# Fitting a nanobody to an acyl carrier protein

How does a protein grip a surface where oily side chains sit among acids? The target, an acyl carrier protein from Actinomycetes, offers a helix bearing isoleucine and valine, with aspartates and glutamates on and around it. A binder has to cover the hydrocarbon without stranding the charges.

Target: MNAIEDRLAHLLTTRFGLTTGDLHRDATFADLEIDSISLVELAVISESEFGVALGEDEFTKDHTLRTAAELLAGKGARV

Starting nanobody: QVQLVESGGGPVEAGGSLRLSCAASGRTSGIDLMAWFRQAPGKEREFLSVLRWSSGSTSIADSVKGRFTMSRDPAKITVYLQMNGLKPEDTAVYYCAAFTIVLSSSGSVRLVVRDWGQGTQVTVSS

Structure prediction before any mutation:
Amino acid sequence: MNAIEDRLAHLLTTRFGLTTGDLHRDATFADLEIDSISLVELAVISESEFGVALGEDEFTKDHTLRTAAELLAGKGARV
Amino acid sequence: QVQLVESGGGPVEAGGSLRLSCAASGRTSGIDLMAWFRQAPGKEREFLSVLRWSSGSTSIADSVKGRFTMSRDPAKITVYLQMNGLKPEDTAVYYCAAFTIVLSSSGSVRLVVRDWGQGTQVTVSS
């Protein structure tokens, strides 16, 4: 996994109670049972942690660790 | 609309502690998340912590983990930020935010309403 994916995985495990065994780069947030409020929470956290302007509704249940990291990279994310 | 009023900021010596409060009023029944941010002069706003109102569970930014703790008083619709071991680099305006999340009938996010307080200054002297 790249650095942005690693940082997102860290957030998911430390703040949302997921385990590393649950985290596949191509599992969707729906597959991980992350609810919509948690996706907003993740977006709020990610804006600051990656130094990007990120709308609270930009992460969706169809995103994966990989595609969410690609979204952040496209916005100029720093690790 | 939700009105947020931060308090508890001020000058403090390095190594000291402060407790910030944020009292919510107005249309508070829909609040899903409350959060603390800070912004130092010339820097981007930095996330510090978020609390999920339904459960009281919190997340703390790694940069302040072990020093800052977020909590709430549900009877007052108030959140707190306990700040220990303060350093000069913690000098900033601290902002409270509340998030109301409107879902579609399918459960997807339709709208997020974010309300901000005016901020409270924390100044840590060395």

All structures here are models, and effects on binding are judged by calculation rather than measured. Residues are numbered sequentially along each chain, not by an antibody scheme, and belong to the nanobody unless marked as the target's. Each mutant is compared with the template, the best design so far.

## 1. Arg52Gln and Arg114His

In CDR2, Arg52 forms a salt bridge with target Asp35, lies against target Ile37 and hydrogen-bonds to target Ser38. In CDR3, Arg114 pairs with target Glu47 and Glu56. Can shorter polar residues do these jobs?

Result: Predicted affinity falls sharply, and the mutant cannot be placed reliably. Both substitutions probably remove charge that the target's acids need, though their shares cannot be separated.

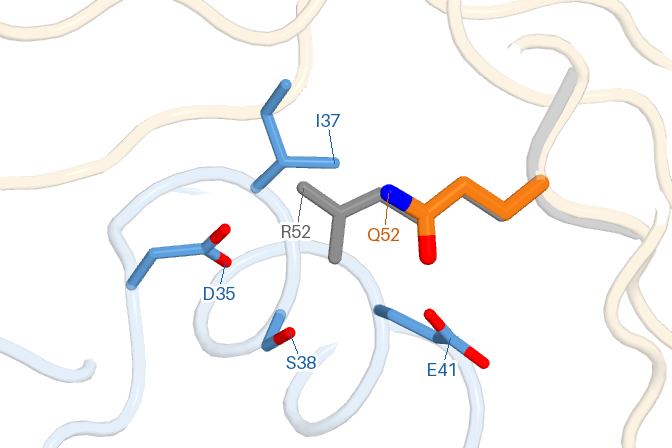
Arg52Gln is overlaid on the template pose near target Asp35, Ile37, Ser38 and Glu41, with the old side chain gray, the new one orange and target residues blue. Only one of the repeated predictions is pictured each time, with dashes for its possible hydrogen bonds; only those that persist from model to model count as bonds in the text.

## 2. Phe99Trp and Ile101Arg

Within CDR3, Phe99 rests on target Val44 and Glu56, and Ile101 on target Ile37 and Val40. What do a larger ring and a positive charge do here?

Result: The calculation strongly disfavors the pair and finds no dependable binding mode. Arginine may be costly to bury against hydrocarbon, and tryptophan may crowd its neighbors.

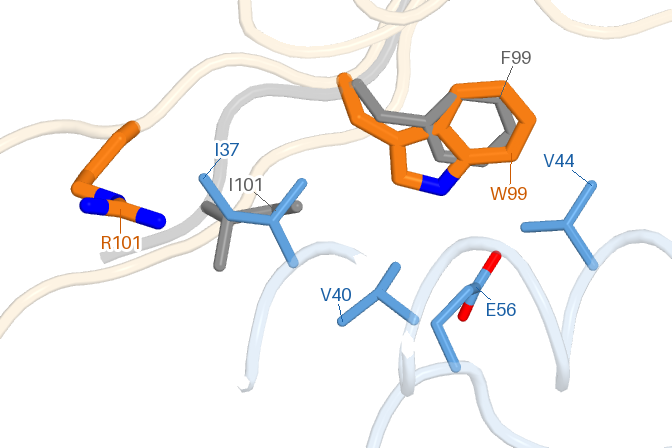
Phe99Trp and Ile101Arg are overlaid on the template pose beside target Ile37, Val40, Val44 and Glu56.

## 3. Asp32Val, Ile101Met and Arg114Lys

Asp32 in CDR1 and Ile101 both touch target Ile37, with Ile101 also reaching target Val40. Arg114 pairs with target Glu47 and Glu56. How do two nonpolar replacements and a different base fare?

Result: Predicted binding is greatly reduced, leaving the pose uncertain. Each substitution looks chemically reasonable, and the contacts do not reveal which is responsible.

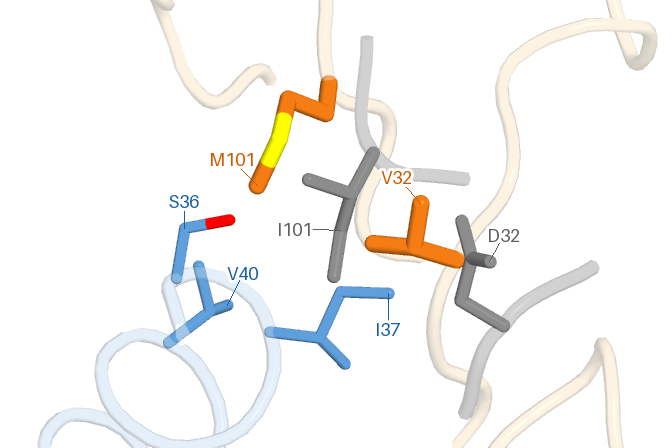
Ile101Met and Asp32Val are shown with target Ser36, Ile37 and Val40.

## 4. Phe99Trp and Ile101Val

Phe99 covers target Val44 and Glu56, while Ile101 covers target Ile37 and Val40. Can one grow while the other shrinks?

Result: This mutant underperforms in silico. Trp99 meets target Val40 and Val44, and Val101 keeps only target Ile37. The pose shifts: Arg52 trades target Asp35 for Glu41, and framework Phe47 loses its backbone hydrogen bond to target Ser48. The bulky indole plausibly displaces the binder, though it is not tested alone.

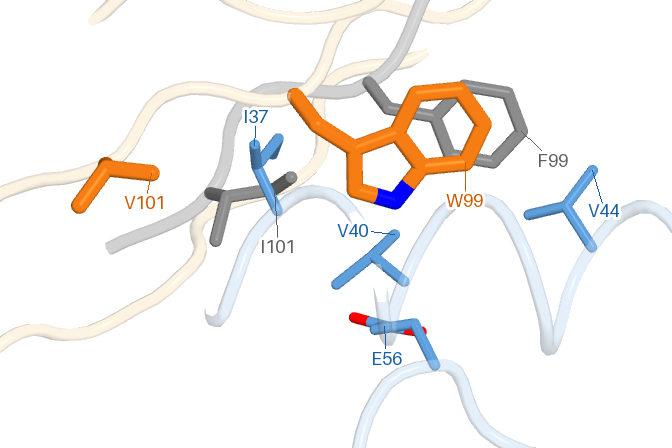
Phe99Trp and Ile101Val appear with target Ile37, Val40, Val44 and Glu56.

## 5. Ser59Asp, Leu103Ile and Ser108Leu

Ser59 in CDR2 touches target Arg15 and hydrogen-bonds to target Glu41. Leu103 and Ser108 in CDR3 only graze target Ser36. What follows from adding an acid and reshaping the loop's edge?

Result: The combination is computed to be highly unfavorable, with no trustworthy pose. Aspartate could attract target Arg15, but repulsion from target Glu41 may dominate. The other substitutions could also contribute.

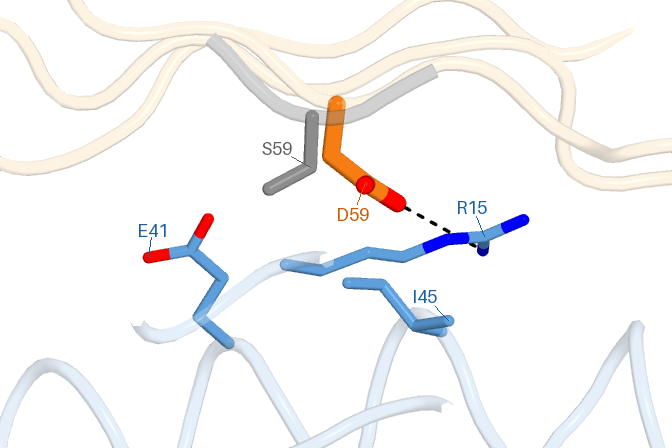
Ser59Asp is shown with target Arg15, Glu41 and Ile45.

## 6. Leu33Ile and Arg114Phe

Leu33 in CDR1 lies against target Ile37 and Glu41, and Arg114 pairs with target Glu47 and Glu56. Will an isomer and an aromatic ring serve instead?

Result: Predicted affinity falls steeply, and no convincing complex emerges. Phenylalanine cannot form salt bridges, a likely cost, and isoleucine's branching may also alter the fit.

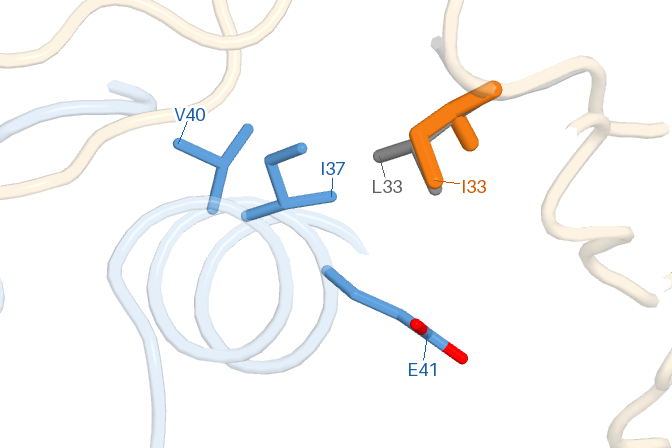
Leu33Ile is overlaid on the template pose near target Ile37, Val40 and Glu41.

## 7. Val50Asn and Gly107Tyr

Val50 in CDR2 contacts target Glu41 and Ile45. The backbone of Gly107 in CDR3 hydrogen-bonds to target Ser36. What happens with an amide at one and a ring at the other?

Result: The calculation disfavors the mutant. It binds in a different modelled pose, where Asn50 hydrogen-bonds to target Glu58 and Tyr107 has no lasting partner. Lost nonpolar packing or lost glycine flexibility could explain the move.

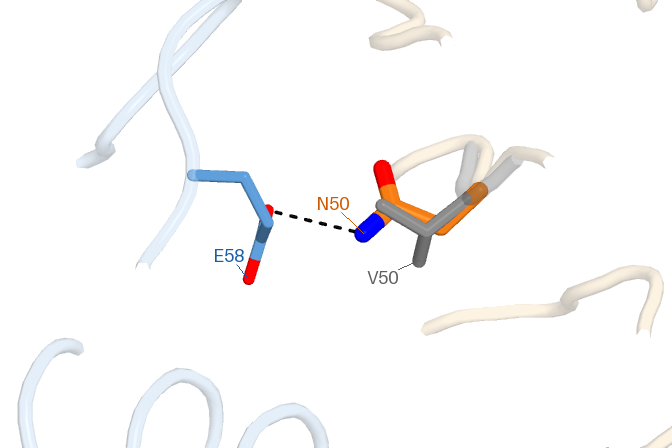
Val50Asn is shown near target Glu58, with the template laid onto the new pose.

## 8. Ser59Asn and Ile101Val

Ser59 touches target Arg15 and hydrogen-bonds to target Glu41, while Ile101 sits on target Ile37 and Val40. What comes of lengthening the first and trimming the second?

Result: Predicted binding is improved, and this mutant becomes the template. Asn59 keeps serine's contacts and adds target Ile45, while Val101 retains both partners. Leu33 gains target Val40, though framework Phe37 loses target Val44. The neutral amide may fill more space while still donating a hydrogen bond, but the credit belongs to the pair.

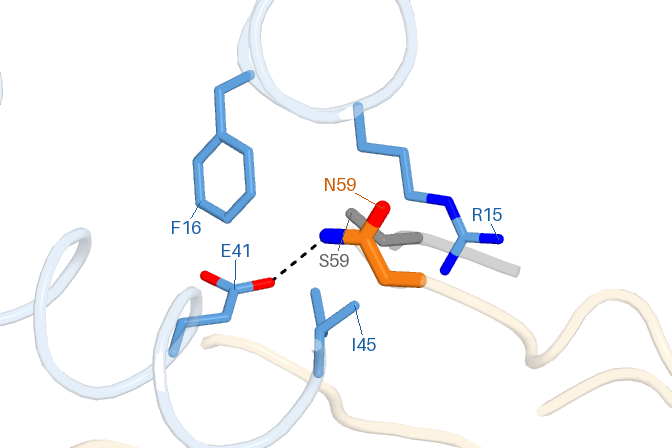
Ser59Asn appears with target Arg15, Phe16, Glu41 and Ile45.

## 9. Arg52His and Arg114Lys

Arg52 still engages target Asp35, Ile37 and Ser38, and Arg114 now pairs with target Glu56 alone. Can other basic residues stand in?

Result: The mutant underperforms badly in silico and has no well-defined pose. Lysine preserves the charge, whereas histidine is short and mostly neutral, so position 52 is the likelier cause.

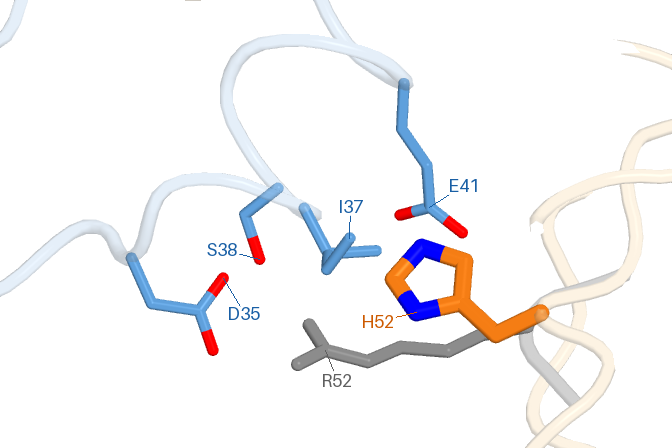
Arg52His is shown with target Asp35, Ile37, Ser38 and Glu41.

## 10. Phe99Tyr and Arg110Val

Phe99 lies against target Val44 and Glu56, while Arg110 in CDR3 has no regular target partner. What is the effect of adding a hydroxyl and removing a charge?

Result: Predicted affinity rises, and both substitutions enter the template. Tyr99 keeps the same neighbors, and Val110 also lacks a stable contact. Tyrosine may suit a boundary between hydrocarbon and acid, or valine may steady the loop; the contacts do not explain the gain.

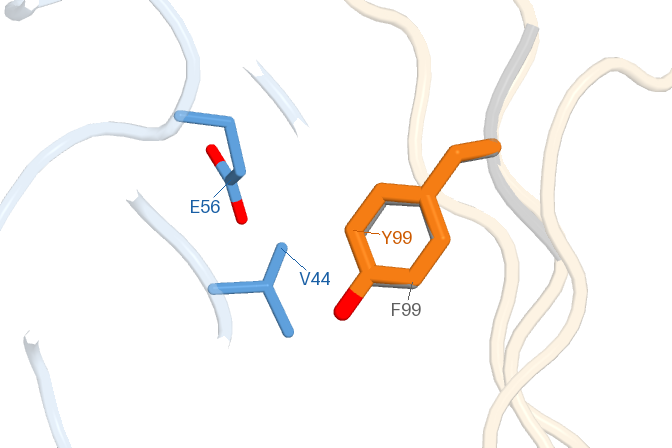
Phe99Tyr appears with target Val44 and Glu56.

## 11. Tyr99Asn, Val109Leu and Val112Ala

Tyr99 touches target Val44 and Glu56, and Val112 touches target Val40 and Glu56. Val109 brushes target Ser36, Val40 and Asp57. Can bulk be redistributed within CDR3?

Result: This set is strongly disfavored by the calculation, which cannot settle on a pose. Shrinking residues 99 and 112 probably removes packing that a longer residue 109 cannot replace.

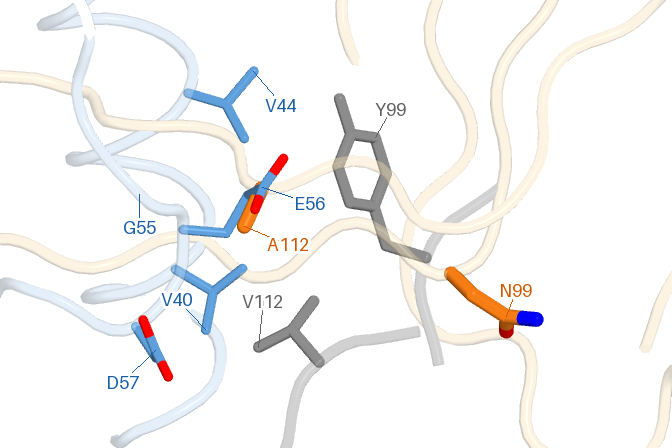
Val112Ala and Tyr99Asn are overlaid on the template pose near target Val40, Val44 and Glu56.

## 12. Asn59Ser, Val101Ile and Arg114Tyr

Asn59 contacts target Arg15, Glu41 and Ile45, Val101 contacts target Ile37 and Val40, and Arg114 pairs with target Glu56. How do two reversions combine with a tyrosine?

Result: Predicted binding is severely reduced, with no reliable placement. Ser59 and Ile101 are compatible with a defined pose in the starting design, so suspicion falls mainly on the lost charge at 114.

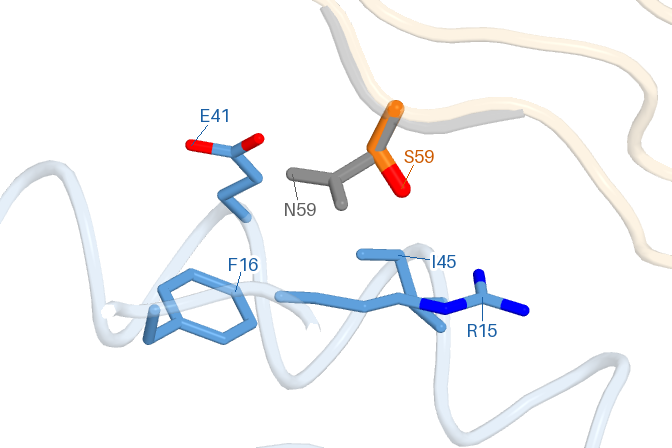
Asn59Ser is overlaid on the template pose beside target Arg15, Phe16, Glu41 and Ile45.

## 13. Arg52Tyr and Asn59Glu

Arg52 pairs with target Asp35 and meets target Ile37 and Ser38. Asn59 hydrogen-bonds to target Glu41 and touches target Arg15 and Ile45. What do a ring and an acid bring to CDR2?

Result: Together they are computed to be very unfavorable, and the pose is unresolved. Removing a salt bridge while placing a carboxylate near target Glu41 probably worsens the electrostatics at both positions.

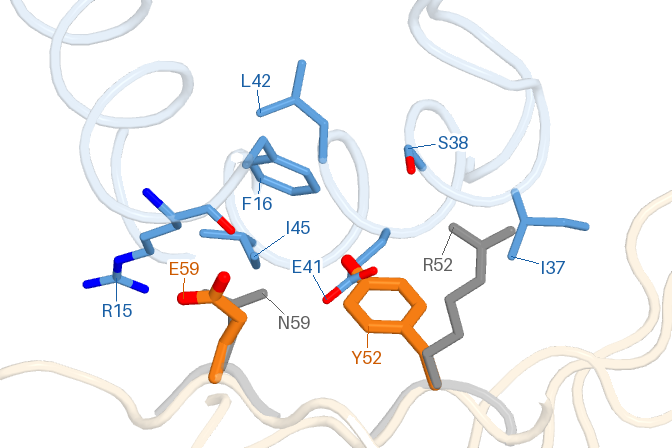
Arg52Tyr and Asn59Glu are overlaid on the template pose near target Arg15, Ile37, Ser38, Glu41 and Ile45.

## 14. Leu103Ile and Val112Ile

Leu103 only skims target Ser36, while Val112 rests on target Val40 and Glu56. How does isoleucine behave at each position?

Result: Predicted affinity falls. Ile103 and Val109 settle against target Ser36, and Ile112 keeps target Val40 but exchanges Glu56 for Glu58. Tyr99 and Arg114 also lose target Glu56, salt bridge included. The extra carbon at 112 may disturb this cluster, at a cost the new contacts do not repay.

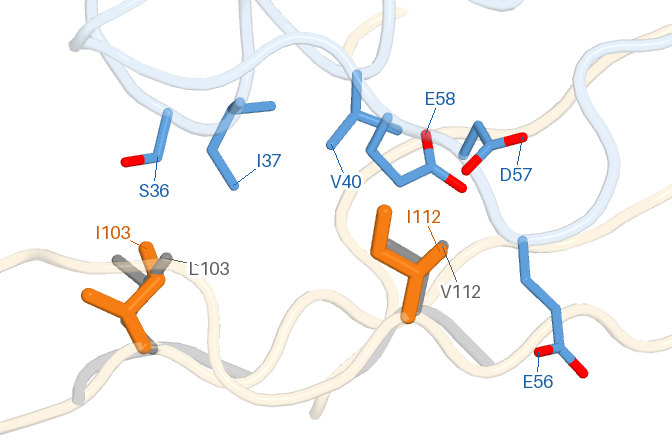
Val112Ile and Leu103Ile appear with target Ser36, Val40, Glu56 and Glu58.

## 15. Thr58Pro, Ser108Arg and Arg114Lys

Thr58 in CDR2 has no consistent target contact, Ser108 lightly touches target Ser36, and Arg114 pairs with target Glu56. What do a proline and two basic substitutions do?

Result: The mutant outperforms the template in silico and replaces it. Arg108 forms a salt bridge with target Asp62, Lys114 keeps the one to target Glu56, and Pro58 has no steady partner. The added ion pair is a plausible source of the gain, though it is not isolated. Lysine's presence here suggests that mutants 3 and 9 suffer mainly from their other substitutions.

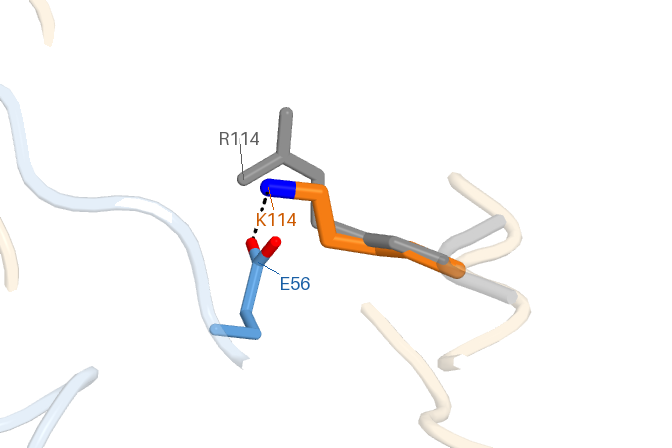
Arg114Lys is shown with target Glu56.

## 16. Val102Arg and Leu103Pro

In CDR3, Val102 makes no persistent target contact and Leu103 just brushes target Ser36. What do added charge and a constrained backbone do here?

Result: Predicted binding is reduced. Arg102 finds no partner, and Pro103 still only grazes target Ser36. Val101 and Val110 gain contact with that serine, but Gly107 loses its backbone hydrogen bond to it. Proline may reshape the loop, while the unpaired arginine offers little in return.

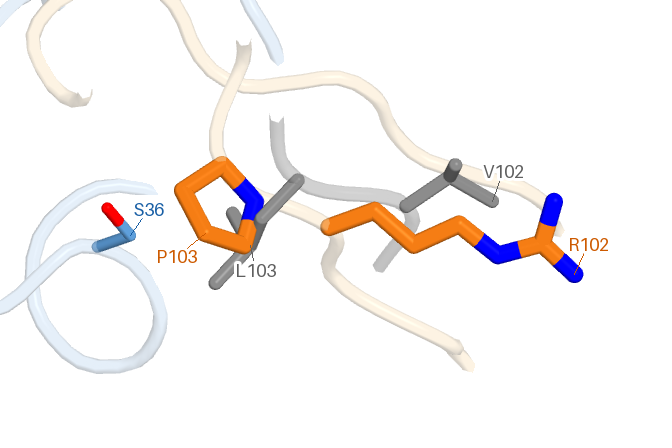
Leu103Pro and Val102Arg appear with target Ser36.

## 17. Ser54Asp and Ser55Thr

Neither of these CDR2 serines makes a lasting contact with the target. Do an acid and an extra methyl group matter here?

Result: Predicted binding is essentially unchanged, and the template stays. Neither new residue engages the target, which probably explains why even a negative charge is tolerated.

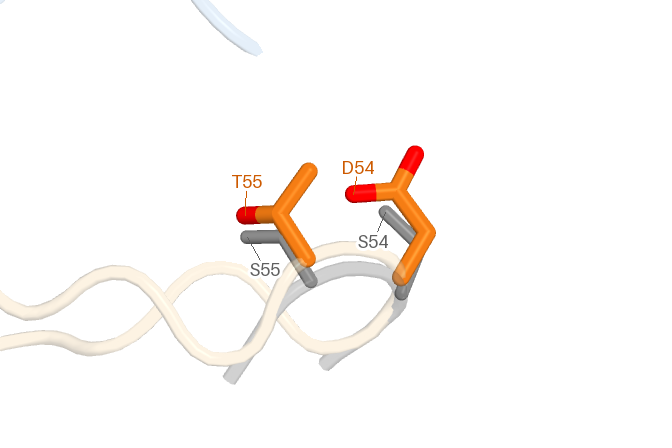
Ser54Asp and Ser55Thr are shown with no target residue close enough to draw.

## 18. Asn59Glu and Tyr99Phe

Asn59 meets target Arg15, Glu41 and Ile45, and Tyr99 meets target Val44 and Glu56. What follows from an acid at 59 and the original ring at 99?

Result: The calculation heavily disfavors this pair. In an altered pose, Glu59 hydrogen-bonds to target Ser36 and touches target Leu39, while Phe99 has no stable contact. Phenylalanine fits earlier templates, so repulsion between Glu59 and target Glu41 is the more likely trigger.

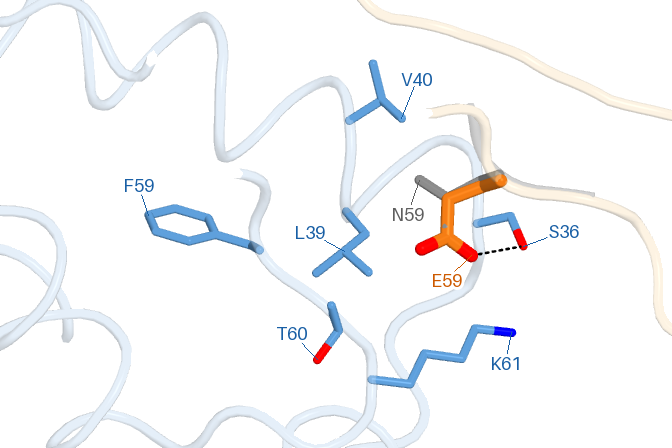
Asn59Glu is shown near target Ser36, Leu39 and Val40, with the template laid onto the new pose.

## 19. Ser55Thr and Val109Arg

Ser55 has no regular target partner, and Val109 lies against target Asp57. How does the binder respond to threonine at one and a positive charge at the other?

Result: Predicted affinity falls dramatically, and no credible pose is found. Thr55 is tolerated in mutant 17, which points toward Arg109. Despite the nearby acid, arginine may be too large for this spot.

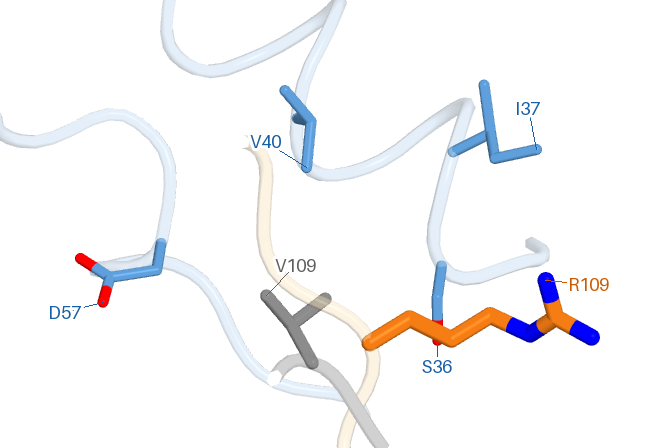
Val109Arg is overlaid on the template pose near target Ser36, Ile37, Val40 and Asp57.

## What this target wants from a binder

The best design is mutant 15, which carries Thr58Pro, Ser59Asn, Phe99Tyr, Ile101Val, Ser108Arg, Arg110Val and Arg114Lys. It far outperforms the starting nanobody in silico, and its interface is modelled with confidence.

Final nanobody: QVQLVESGGGPVEAGGSLRLSCAASGRTSGIDLMAWFRQAPGKEREFLSVLRWSSGSPNIADSVKGRFTMSRDPAKITVYLQMNGLKPEDTAVYYCAAYTVVLSSSGRVVLVVKDWGQGTQVTVSS

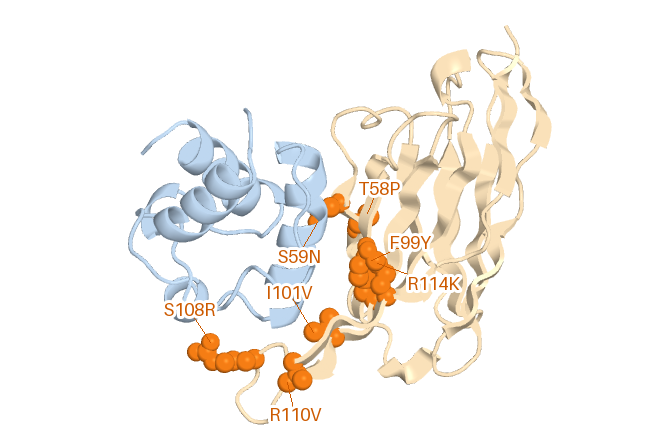
The final complex shows the target in pale blue and the binder in pale orange, with side chains that differ from the start as orange spheres.

The predictions favor a closely fitted nonpolar center. Leu33, Phe47, Val50, Tyr99, Val101 and Val112 cover target Ile37, Val40, Val44 and Ile45. Position 99 appears to suit a single aromatic ring, and positions 101, 109 and 112 a compact valine.

Around that center, they favor positive charges that reach specific acids: Arg52 for target Asp35, Arg108 for target Asp62, and lysine or arginine at 114 for target Glu56. Position 59 suits a neutral hydrogen-bond donor such as asparagine, facing target Glu41. The Gly107 backbone holds target Ser36, while the Ile60 backbone and the binder's own Asp62 hold target Arg15.

The predictions disfavor mutants that replace Arg52, remove the charge at 114, put an acid at 59 or tryptophan at 99, or bring arginine into the packed positions 101 and 109. Because the substitutions are tested in groups, each of these preferences is an inference. Together they suggest that a charge helps on this acidic surface only where it has both room and a partner.